# Nanobody variants against a DUF3572 domain-containing protein

The starting design is a 116-residue nanobody (VHH) set against a mostly helical surface of a DUF3572 domain-containing protein. All structures and binding outcomes described here come from computation rather than measurement.

Target sequence: MRQDEAEVIGVQALGWIAAKDDLLDVFMGSSGVGLDMMRENAQDPEFLASVLDFLCLDDAWVTEFCESHDLPTDRPMRARQALPGGQQVHWT

Starting design: QVQLVESGGGLVQPGGRLRLSCAASGFEEEILAMQWYRQSPGTERELVAAIAAKTGATDYGDSVKGRFTISRDNAKTTVYLEMNSLKPEDTATYYCSAIDLVGEYWGRGTQVTVSS

Backbone model:
């Protein structure tokens, strides 16, 4: 997956999270990022990587996001791997 | 008063071309991405193409890669879909969509029909 494609998926994920008030609050609390910071960095690849990290914490969120955007359910994780820090692998 | 207005749909023969336009207005937040979806009767909505507003990064549905091109005129807040090598399977209502930090917005759609 190209980084360009991954950036688009990251923006779509951000918009999906923002439209769900409960998830937006959780994201901001866990990341320490406020709304002004989100506006300034919304298309920055490093920020978008953190958005996808958050989305991928819950399989139900990934499934719902992918259904609403007509994406394969492995697409968000593959997009994360194409963004900054994507080669950090946690072994079992 | 967010509005997305699609235009450029119509009837075209197989192998033909169309260019769809979507004009965005009334946004108070910065638009992050613009997208095209399509839907045929009895089916679920399908992603066609998306473009990130600032960087111009693009993504395409598998069924349209190599045939369709999404682009954006930043000066006019308009997104375009260039549709080449059209097939009967491309017949659908095409919807423009935009994303900002408040939510997702949808146009009313424009009909594209590909038939002999």
């Amino acid at each position: 997956m190209r980084q360009d494609e991954a950036e688009v998926i990251g923006v779509q994920a951000l918009g999906w999270i923002a439209a769900k008030d409960d998830l937006l609050d959780v994201f901001m609390g866990s990341s320490g990022v406020g709304l002004d910071m989100m506006r300034e960095n919304a298309q920055d690849p490093e920020f978008l990587a953190s958005v996808l990290d958050f989305l991928c914490l819950d399989d139900a969120w990934v499934t719902e996001f992918c259904e609403s955007h007509d994406l394969p359910t492995d697409r968000p994780m593959r997009a994360r791997q194409a963004l900054p820090g994507g080669q950090q692998v946690h072994w079992t | 008063q967010v509005q997305l207005v699609e235009s450029g749909g119509g009837l075209v023969q197989p192998g033909g071309r169309l260019r769809l336009s979507c004009a965005a207005s009334g946004f108070e937040e910065e638009i992050l991405a613009m997208q095209w979806y399509r839907q045929s009767p009895g089916t679920e909505r399908e992603l066609v193409a998306a473009i990130a507003a600032k960087t111009g990064a693009t993504d395409y549905g598998d069924s349209v890669k190599g045939r369709f091109t999404i682009s954006r005129d930043n000066a006019k807040t308009t997104v375009y879909l260039e549709m080449n090598s059209l097939k009967p399977e491309d017949t659908a209502t095409y919807y423009c969509s935009a994303i900002d930090l408040v939510g997702e917005y949808w146009g009313r759609g424009t009909q594209v029909t590909v038939s002999s």

Residues are numbered sequentially along each chain, not by an antibody scheme. In CDR1, Glu29 forms a salt bridge with target Arg39, Leu32 rests on Ala42, and Gln35 hydrogen-bonds to Gln12. In CDR2, Lys54 engages target Gln43, while Ala57 and Asp59 lie along the target's first helix. In CDR3, Ile99 meets target Gln12, Leu101 sits against Leu14, Met38 and Arg39, and Glu104 hydrogen-bonds to His69. Framework residues Tyr37 and Leu47 reach target His69 and Asp70, respectively.

Each variant is made from, and compared with, the best design so far, called the reference. Mutations always refer to the nanobody.

## 1. D59N

Asp59 in CDR2 lies against target Glu5 and Val8 and forms a salt bridge with Arg75. Its replacement is predicted to be tolerated, with no clear change, and the reference stands. Asn59 keeps the packing but gives up both the salt bridge and the like-charge encounter with Glu5, effects that may cancel.

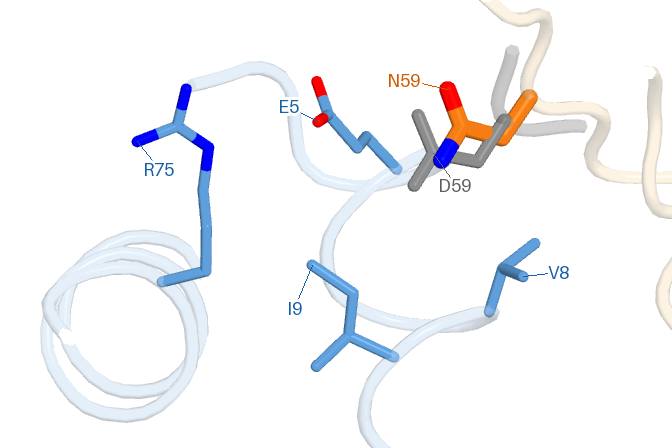
D59N near target Glu5, Val8, Ile9 and Arg75, with the old side chain gray, the new one orange and target residues blue. These views use one predicted model apiece and draw its polar contacts as dashes; a bond that most other predictions lack is treated as absent in the text.

## 2. A33L

Ala33 in CDR1 only grazes target Val11. The variant outperforms the starting design in silico and becomes the reference. Leu33 reaches target Val8, Val11 and Gln12, and the neighboring Leu32 now also meets Val11. The larger side chain probably fills space over a hydrophobic face of the helix, shielding it from water.

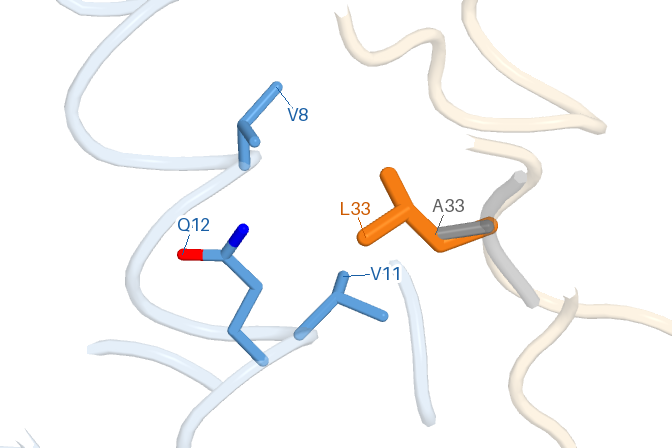
A33L beside target Val8, Val11 and Gln12.

## 3. A57K

Ala57 in CDR2 rests against target Asp4 and Glu7. Lysine here is predicted to be damaging and is not kept. Lys57 preserves the packing and forms salt bridges with both acids, so the contacts do not explain the result. The cost of desolvating and ordering a long, charged side chain may exceed what the pairing returns.

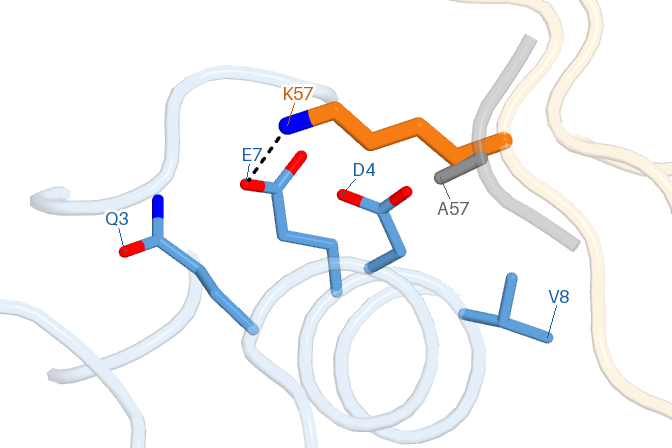
A57K with target Gln3, Asp4, Glu7 and Val8.

## 4. I31A

Ile31 in CDR1 has only marginal contact with target Gln43. The alanine variant underperforms in silico, leaving the reference in place. Ala31 touches Gln43 just as lightly, so the interface offers no explanation. Isoleucine may instead help support the shape of the loop.

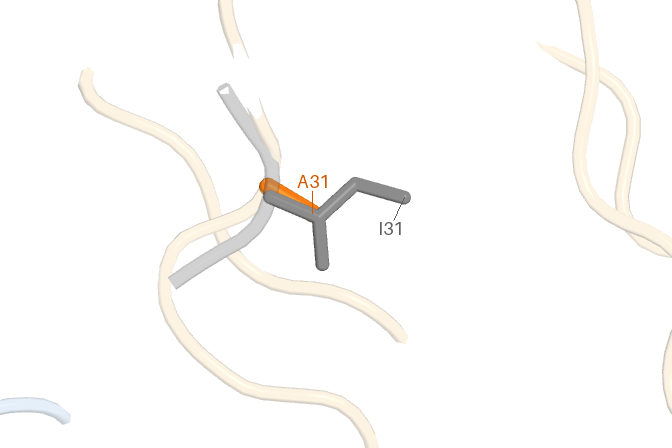
I31A, with no target residue close enough to be drawn.

## 5. I99F

Ile99 in CDR3 lies against target Gln12. Phenylalanine is predicted to be tolerated, without a clear gain, and is not adopted. The ring extends the contact to target Val11 and Gly15, and nanobody Thr55 gains a backbone hydrogen bond to Gln43, but Leu32 loses Val11. The mutation seems to redistribute packing more than add to it.

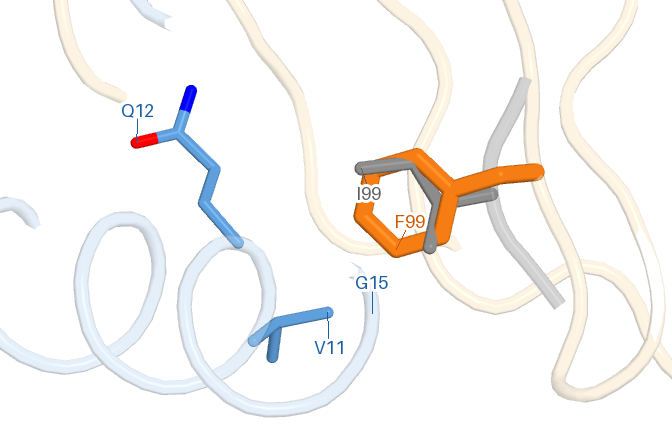
I99F against target Val11, Gln12 and Gly15.

## 6. T58M

Thr58 in CDR2 brushes target Arg2, Asp4, Glu5 and Val8. In silico the variant performs about as well as the reference, which is retained. Met58 only skims Asp4, Glu5 and Val8, suggesting that the added length finds no surface to settle on.

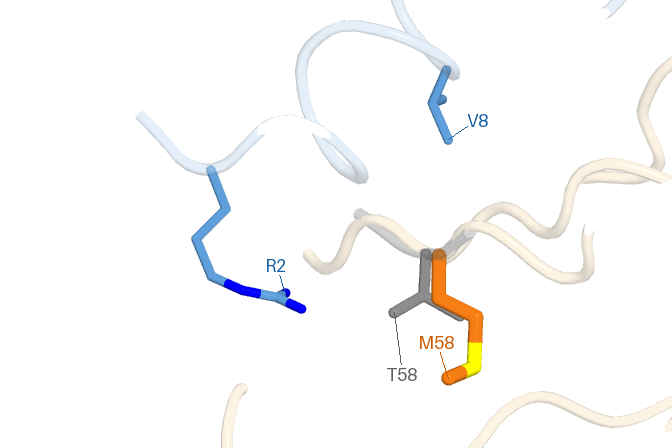
T58M near target Arg2 and Val8.

## 7. L33G

Leu33 covers target Val8, Val11 and Gln12. Removing its side chain is predicted to be damaging, so leucine stays. Gly33 hardly reaches Val11, and nanobody Leu32 trades Val11 for Leu14. A new hydrogen bond from nanobody Thr55 to target Glu7 apparently cannot offset the lost hydrophobic cover, and glycine may also loosen the backbone.

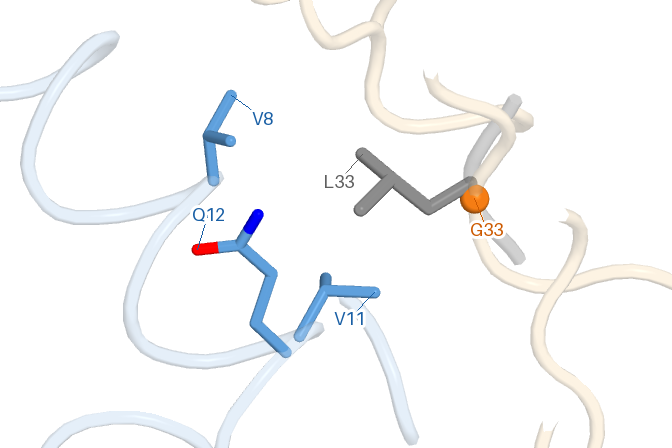
L33G opposite target Val8, Val11 and Gln12.

## 8. L33V

Valine replaces the same leucine, which spans target Val8, Val11 and Gln12. This variant underperforms the reference in silico and is set aside. Val33 retains only Val11. Together with the alanine and glycine results, this suggests that the position needs reach as well as hydrophobicity.

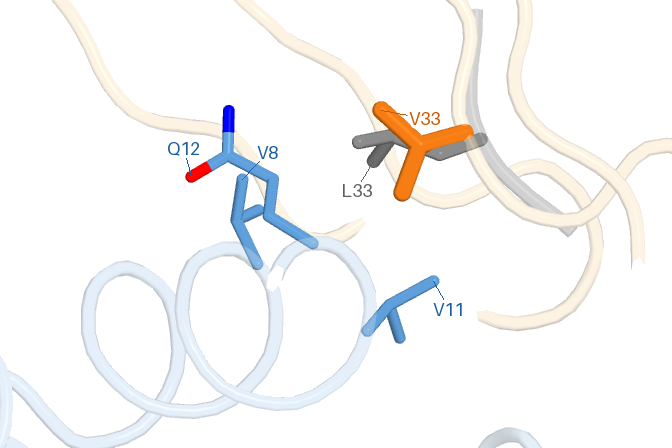
L33V with target Val8, Val11 and Gln12.

## 9. E30V + A57G

Glu30 in CDR1 lightly touches target Arg39 and Gln43, while Ala57 sits on Asp4 and Glu7. The pair is predicted to be damaging, and neither mutation is carried forward. Val30 makes no steady target contact, and Gly57 merely grazes Asp4 and Val8. Losing the alanine's packing or an acid near Arg39 could each matter, and the variant does not separate them.

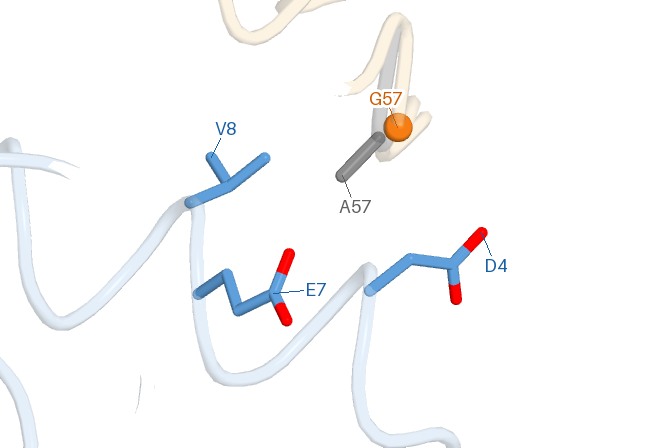
A57G beside target Asp4, Glu7 and Val8.

## 10. L32T

Leu32 in CDR1 lies between target Val11 and Ala42. With threonine, the design underperforms by a wide margin in silico and is discarded. Thr32 loses both partners and rests on Gln43 instead. Leucine appears to bridge hydrophobic residues from two target helices, a gap that a shorter, polar side chain cannot fill.

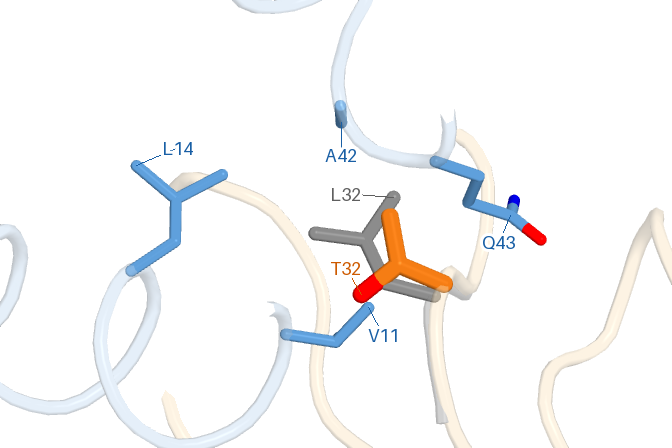
L32T among target Val11, Leu14, Ala42 and Gln43.

## 11. T55R + E104R

In the reference, Thr55 in CDR2 is only loosely in touch with target Glu7 and Gln43, as is Glu104 in CDR3 with His69. The combination is predicted to be advantageous, and both mutations enter the reference.

Arg55 forms a salt bridge with target Glu7 and lies against Pro45. Arg104 rests on target His69 and hydrogen-bonds to the Ser68 backbone. Elsewhere, the nanobody's framework Arg45 gains a salt bridge with target Asp70, and its Ala50 meets Val8. Long, positive side chains plausibly suit these acidic margins of the site, although this variant cannot apportion the gain between them.

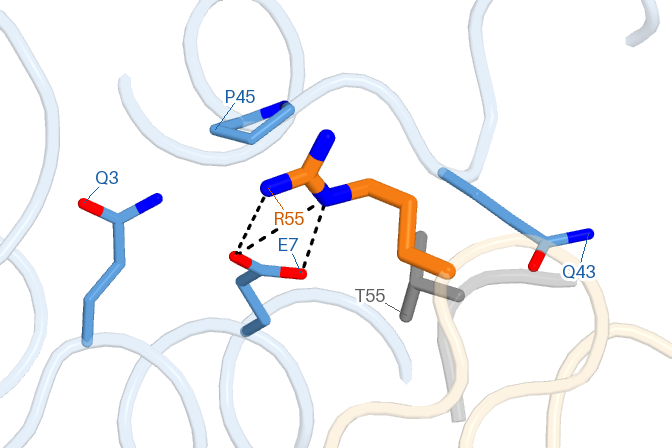
T55R with target Gln3, Glu7, Gln43 and Pro45.

## 12. E30N + L101V

Glu30 skims target Arg39 and Gln43, and Leu101 in CDR3 nestles against Leu14, Met38 and Arg39. Together the mutations are predicted to be severely damaging, and the reference is unchanged.

Asn30 has no steady partner, and Val101 keeps Met38 and Arg39 but falls short of Leu14. Despite some new packing by nanobody Glu29 and Ile99, Leu33 loses target Gln12, and the nanobody's Arg45 salt bridge and Ala53 backbone hydrogen bond disappear. An underfilled hydrophobic site may shift the whole nanobody, though E30N could also contribute.

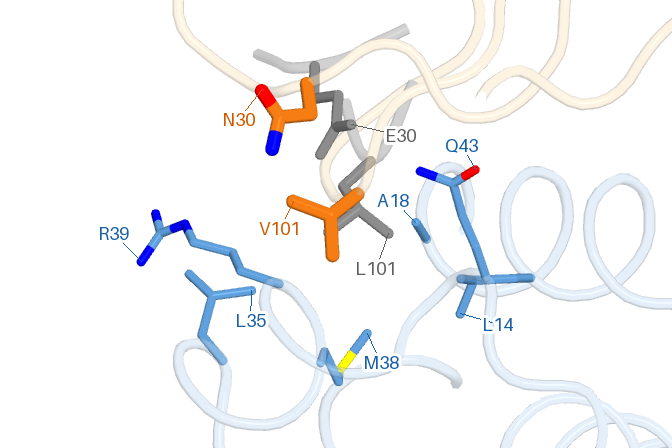
L101V + E30N with target Leu14, Ala18, Leu35, Met38, Arg39 and Gln43.

## 13. L32N + R104K

Leu32 now contacts target Val11, Ala42 and Gln43, while Arg104 engages His69 and the Ser68 backbone. In silico the variant heavily underperforms the reference, and both mutations are dropped. Asn32 retains only Gln43, as threonine did, and Lys104 scarcely reaches His69. Both sites lose contacts, so either could contribute to the decline.

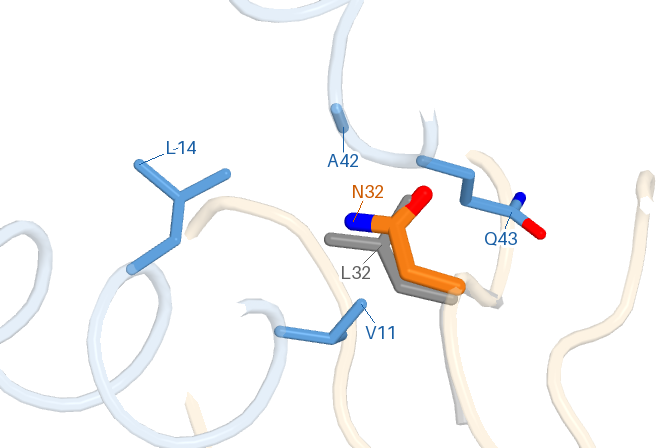
L32N near target Val11, Leu14, Ala42 and Gln43.

## 14. R104K

Here the only residue replaced is Arg104, which lies on target His69 and hydrogen-bonds to the Ser68 backbone. The mutation is predicted to be damaging, so arginine remains. Lys104 keeps the charge but loses the hydrogen bond and most contact with His69, implying that arginine's flat guanidinium group matters beyond its charge. The decline is smaller than in variant 13, which suggests that L32N adds a penalty of its own.

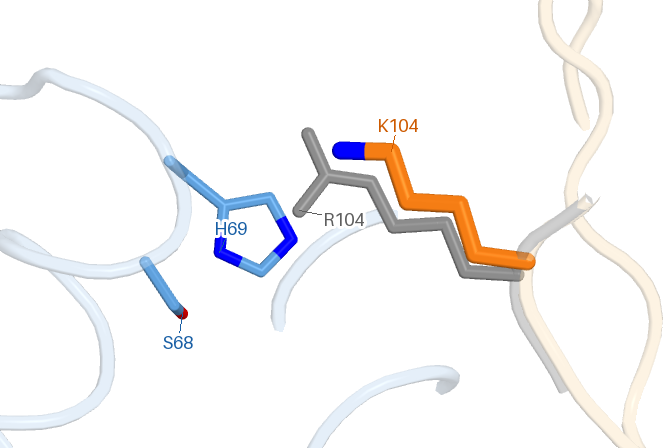
R104K beside target Ser68 and His69.

## 15. A52V

Ala52 in CDR2 makes only glancing contact with target Gln43. Valine outperforms alanine in silico, and the variant becomes the reference. Val52 meets target Glu7, Val8, Val11 and Gln43. Nanobody Arg55 gains packing and a backbone hydrogen bond with Gln43, while Ala53 loses its own bond to that residue. The added methyl groups probably fill a gap beside the hydrophobic patch that Leu32 and Leu33 cover.

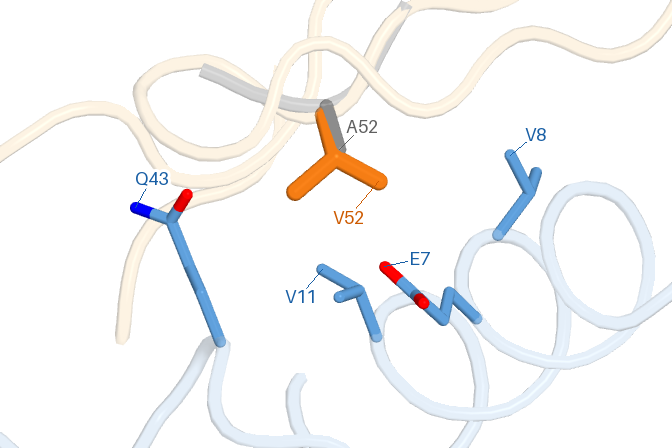
A52V among target Glu7, Val8, Val11 and Gln43.

## 16. L101F + V102T

In CDR3, Leu101 sits against target Leu14, Met38 and Arg39, and Val102 just reaches Ala19. This pairing is predicted to be damaging and is not retained. Phe101 keeps target Leu14 and Met38 but exchanges Arg39 for Leu35, while Thr102 stays marginal. Nanobody Arg55 shifts its packing from Gln43 to Glu7, and Arg104 gains a hydrogen bond to His69. The rigid ring may fit less well than leucine, but an effect of V102T cannot be excluded.

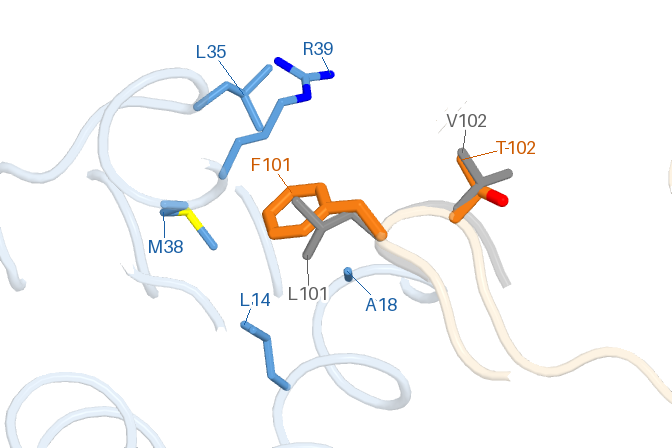
L101F + V102T with target Leu14, Ala18, Leu35, Met38 and Arg39.

## 17. L32D + L101Y

Leu32 contacts target Val11, Ala42 and Gln43, and Leu101 contacts Leu14, Met38 and Arg39. The double variant underperforms drastically in silico, so both leucines are kept.

Asp32 hydrogen-bonds to Gln43 and Tyr101 to Arg39, but each abandons its hydrophobic partners. Nanobody Leu33 also loses Gln12, Val52 loses Val11, and the Arg45 salt bridge with target Asp70 breaks. The new polar contacts probably cannot repay the lost hydrophobic packing, although each mutation's share is unknown.

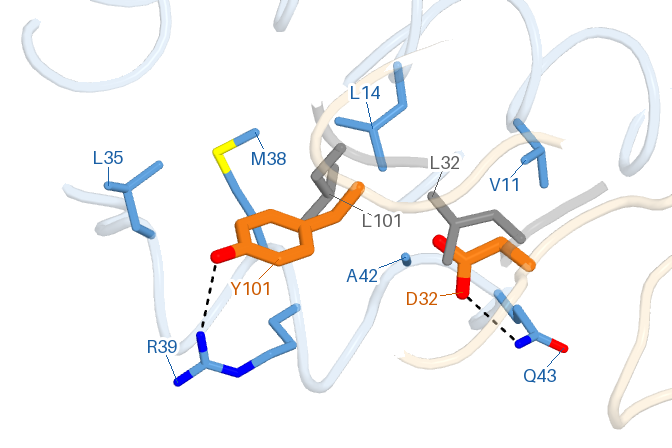
L101Y + L32D with target Val11, Leu14, Leu35, Met38, Arg39, Ala42 and Gln43.

## 18. L33A

This mutation restores the original alanine where Leu33 covers target Val8, Val11 and Gln12. The reversion is predicted to be damaging, and the reference holds. Ala33 again only brushes Val11. Nanobody Arg55 and Arg104 gain contacts with Glu7 and His69, respectively, but Arg55 loses its backbone hydrogen bond to Gln43. Even with Val52 on the same patch, leucine's reach appears to matter.

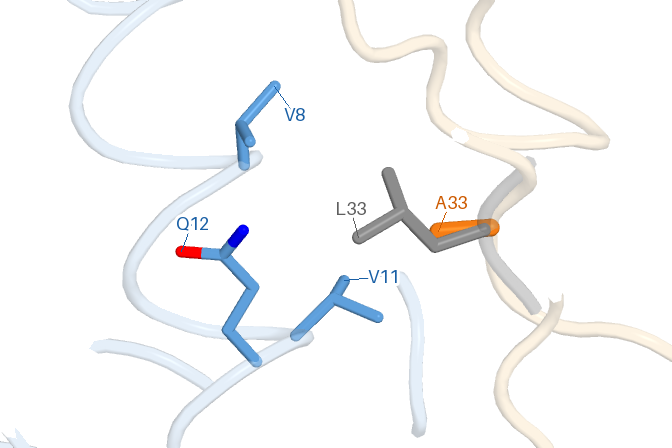
L33A opposite target Val8, Val11 and Gln12.

## The final design

The best design overall is variant 15, which carries A33L + A52V + T55R + E104R. It far outperforms the starting design in silico, and its interface is predicted with confidence.

Final design: QVQLVESGGGLVQPGGRLRLSCAASGFEEEILLMQWYRQSPGTERELVAAIVAKRGATDYGDSVKGRFTISRDNAKTTVYLEMNSLKPEDTATYYCSAIDLVGRYWGRGTQVTVSS

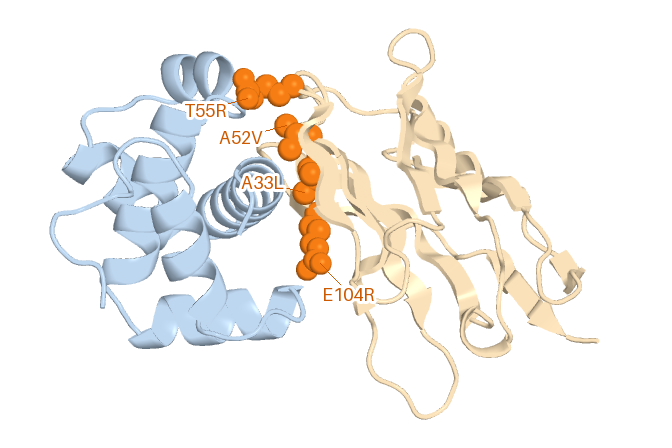
The final complex, with the target pale blue, the nanobody pale orange and side chains that differ from the start as orange spheres.

## What this target wants from a binder

The predictions favor a closely fitted aliphatic center. Nanobody Leu32, Leu33 and Val52 converge on target Val11 and extend to Val8, Gln12, Ala42 and Gln43, while Leu101 covers Leu14, Met38 and Arg39. Every large predicted decline involves replacing Leu32 or Leu101, although only Leu32 is replaced on its own.

At the margins, the predictions favor arginines at nanobody positions 55 and 104, gained as a pair, facing target Glu7 and the Ser68–His69 region. Lysine is a poorer substitute at 104. Salt bridges from nanobody Glu29 to Arg39 and Arg45 to Asp70, and hydrogen bonds from Gln35 to Gln12 and Lys54 to Gln43, support the modelled interface. Positions 58, 59 and 99 accept the substitutions tried without clear benefit.

The predictions argue against polar residues at nanobody position 32, smaller side chains at 33, alanine at 31 and lysine at 57, and more tentatively against valine or aromatic rings at 101. They give no support to adding salt bridges for their own sake, or to trading the central hydrophobic packing for hydrogen bonds.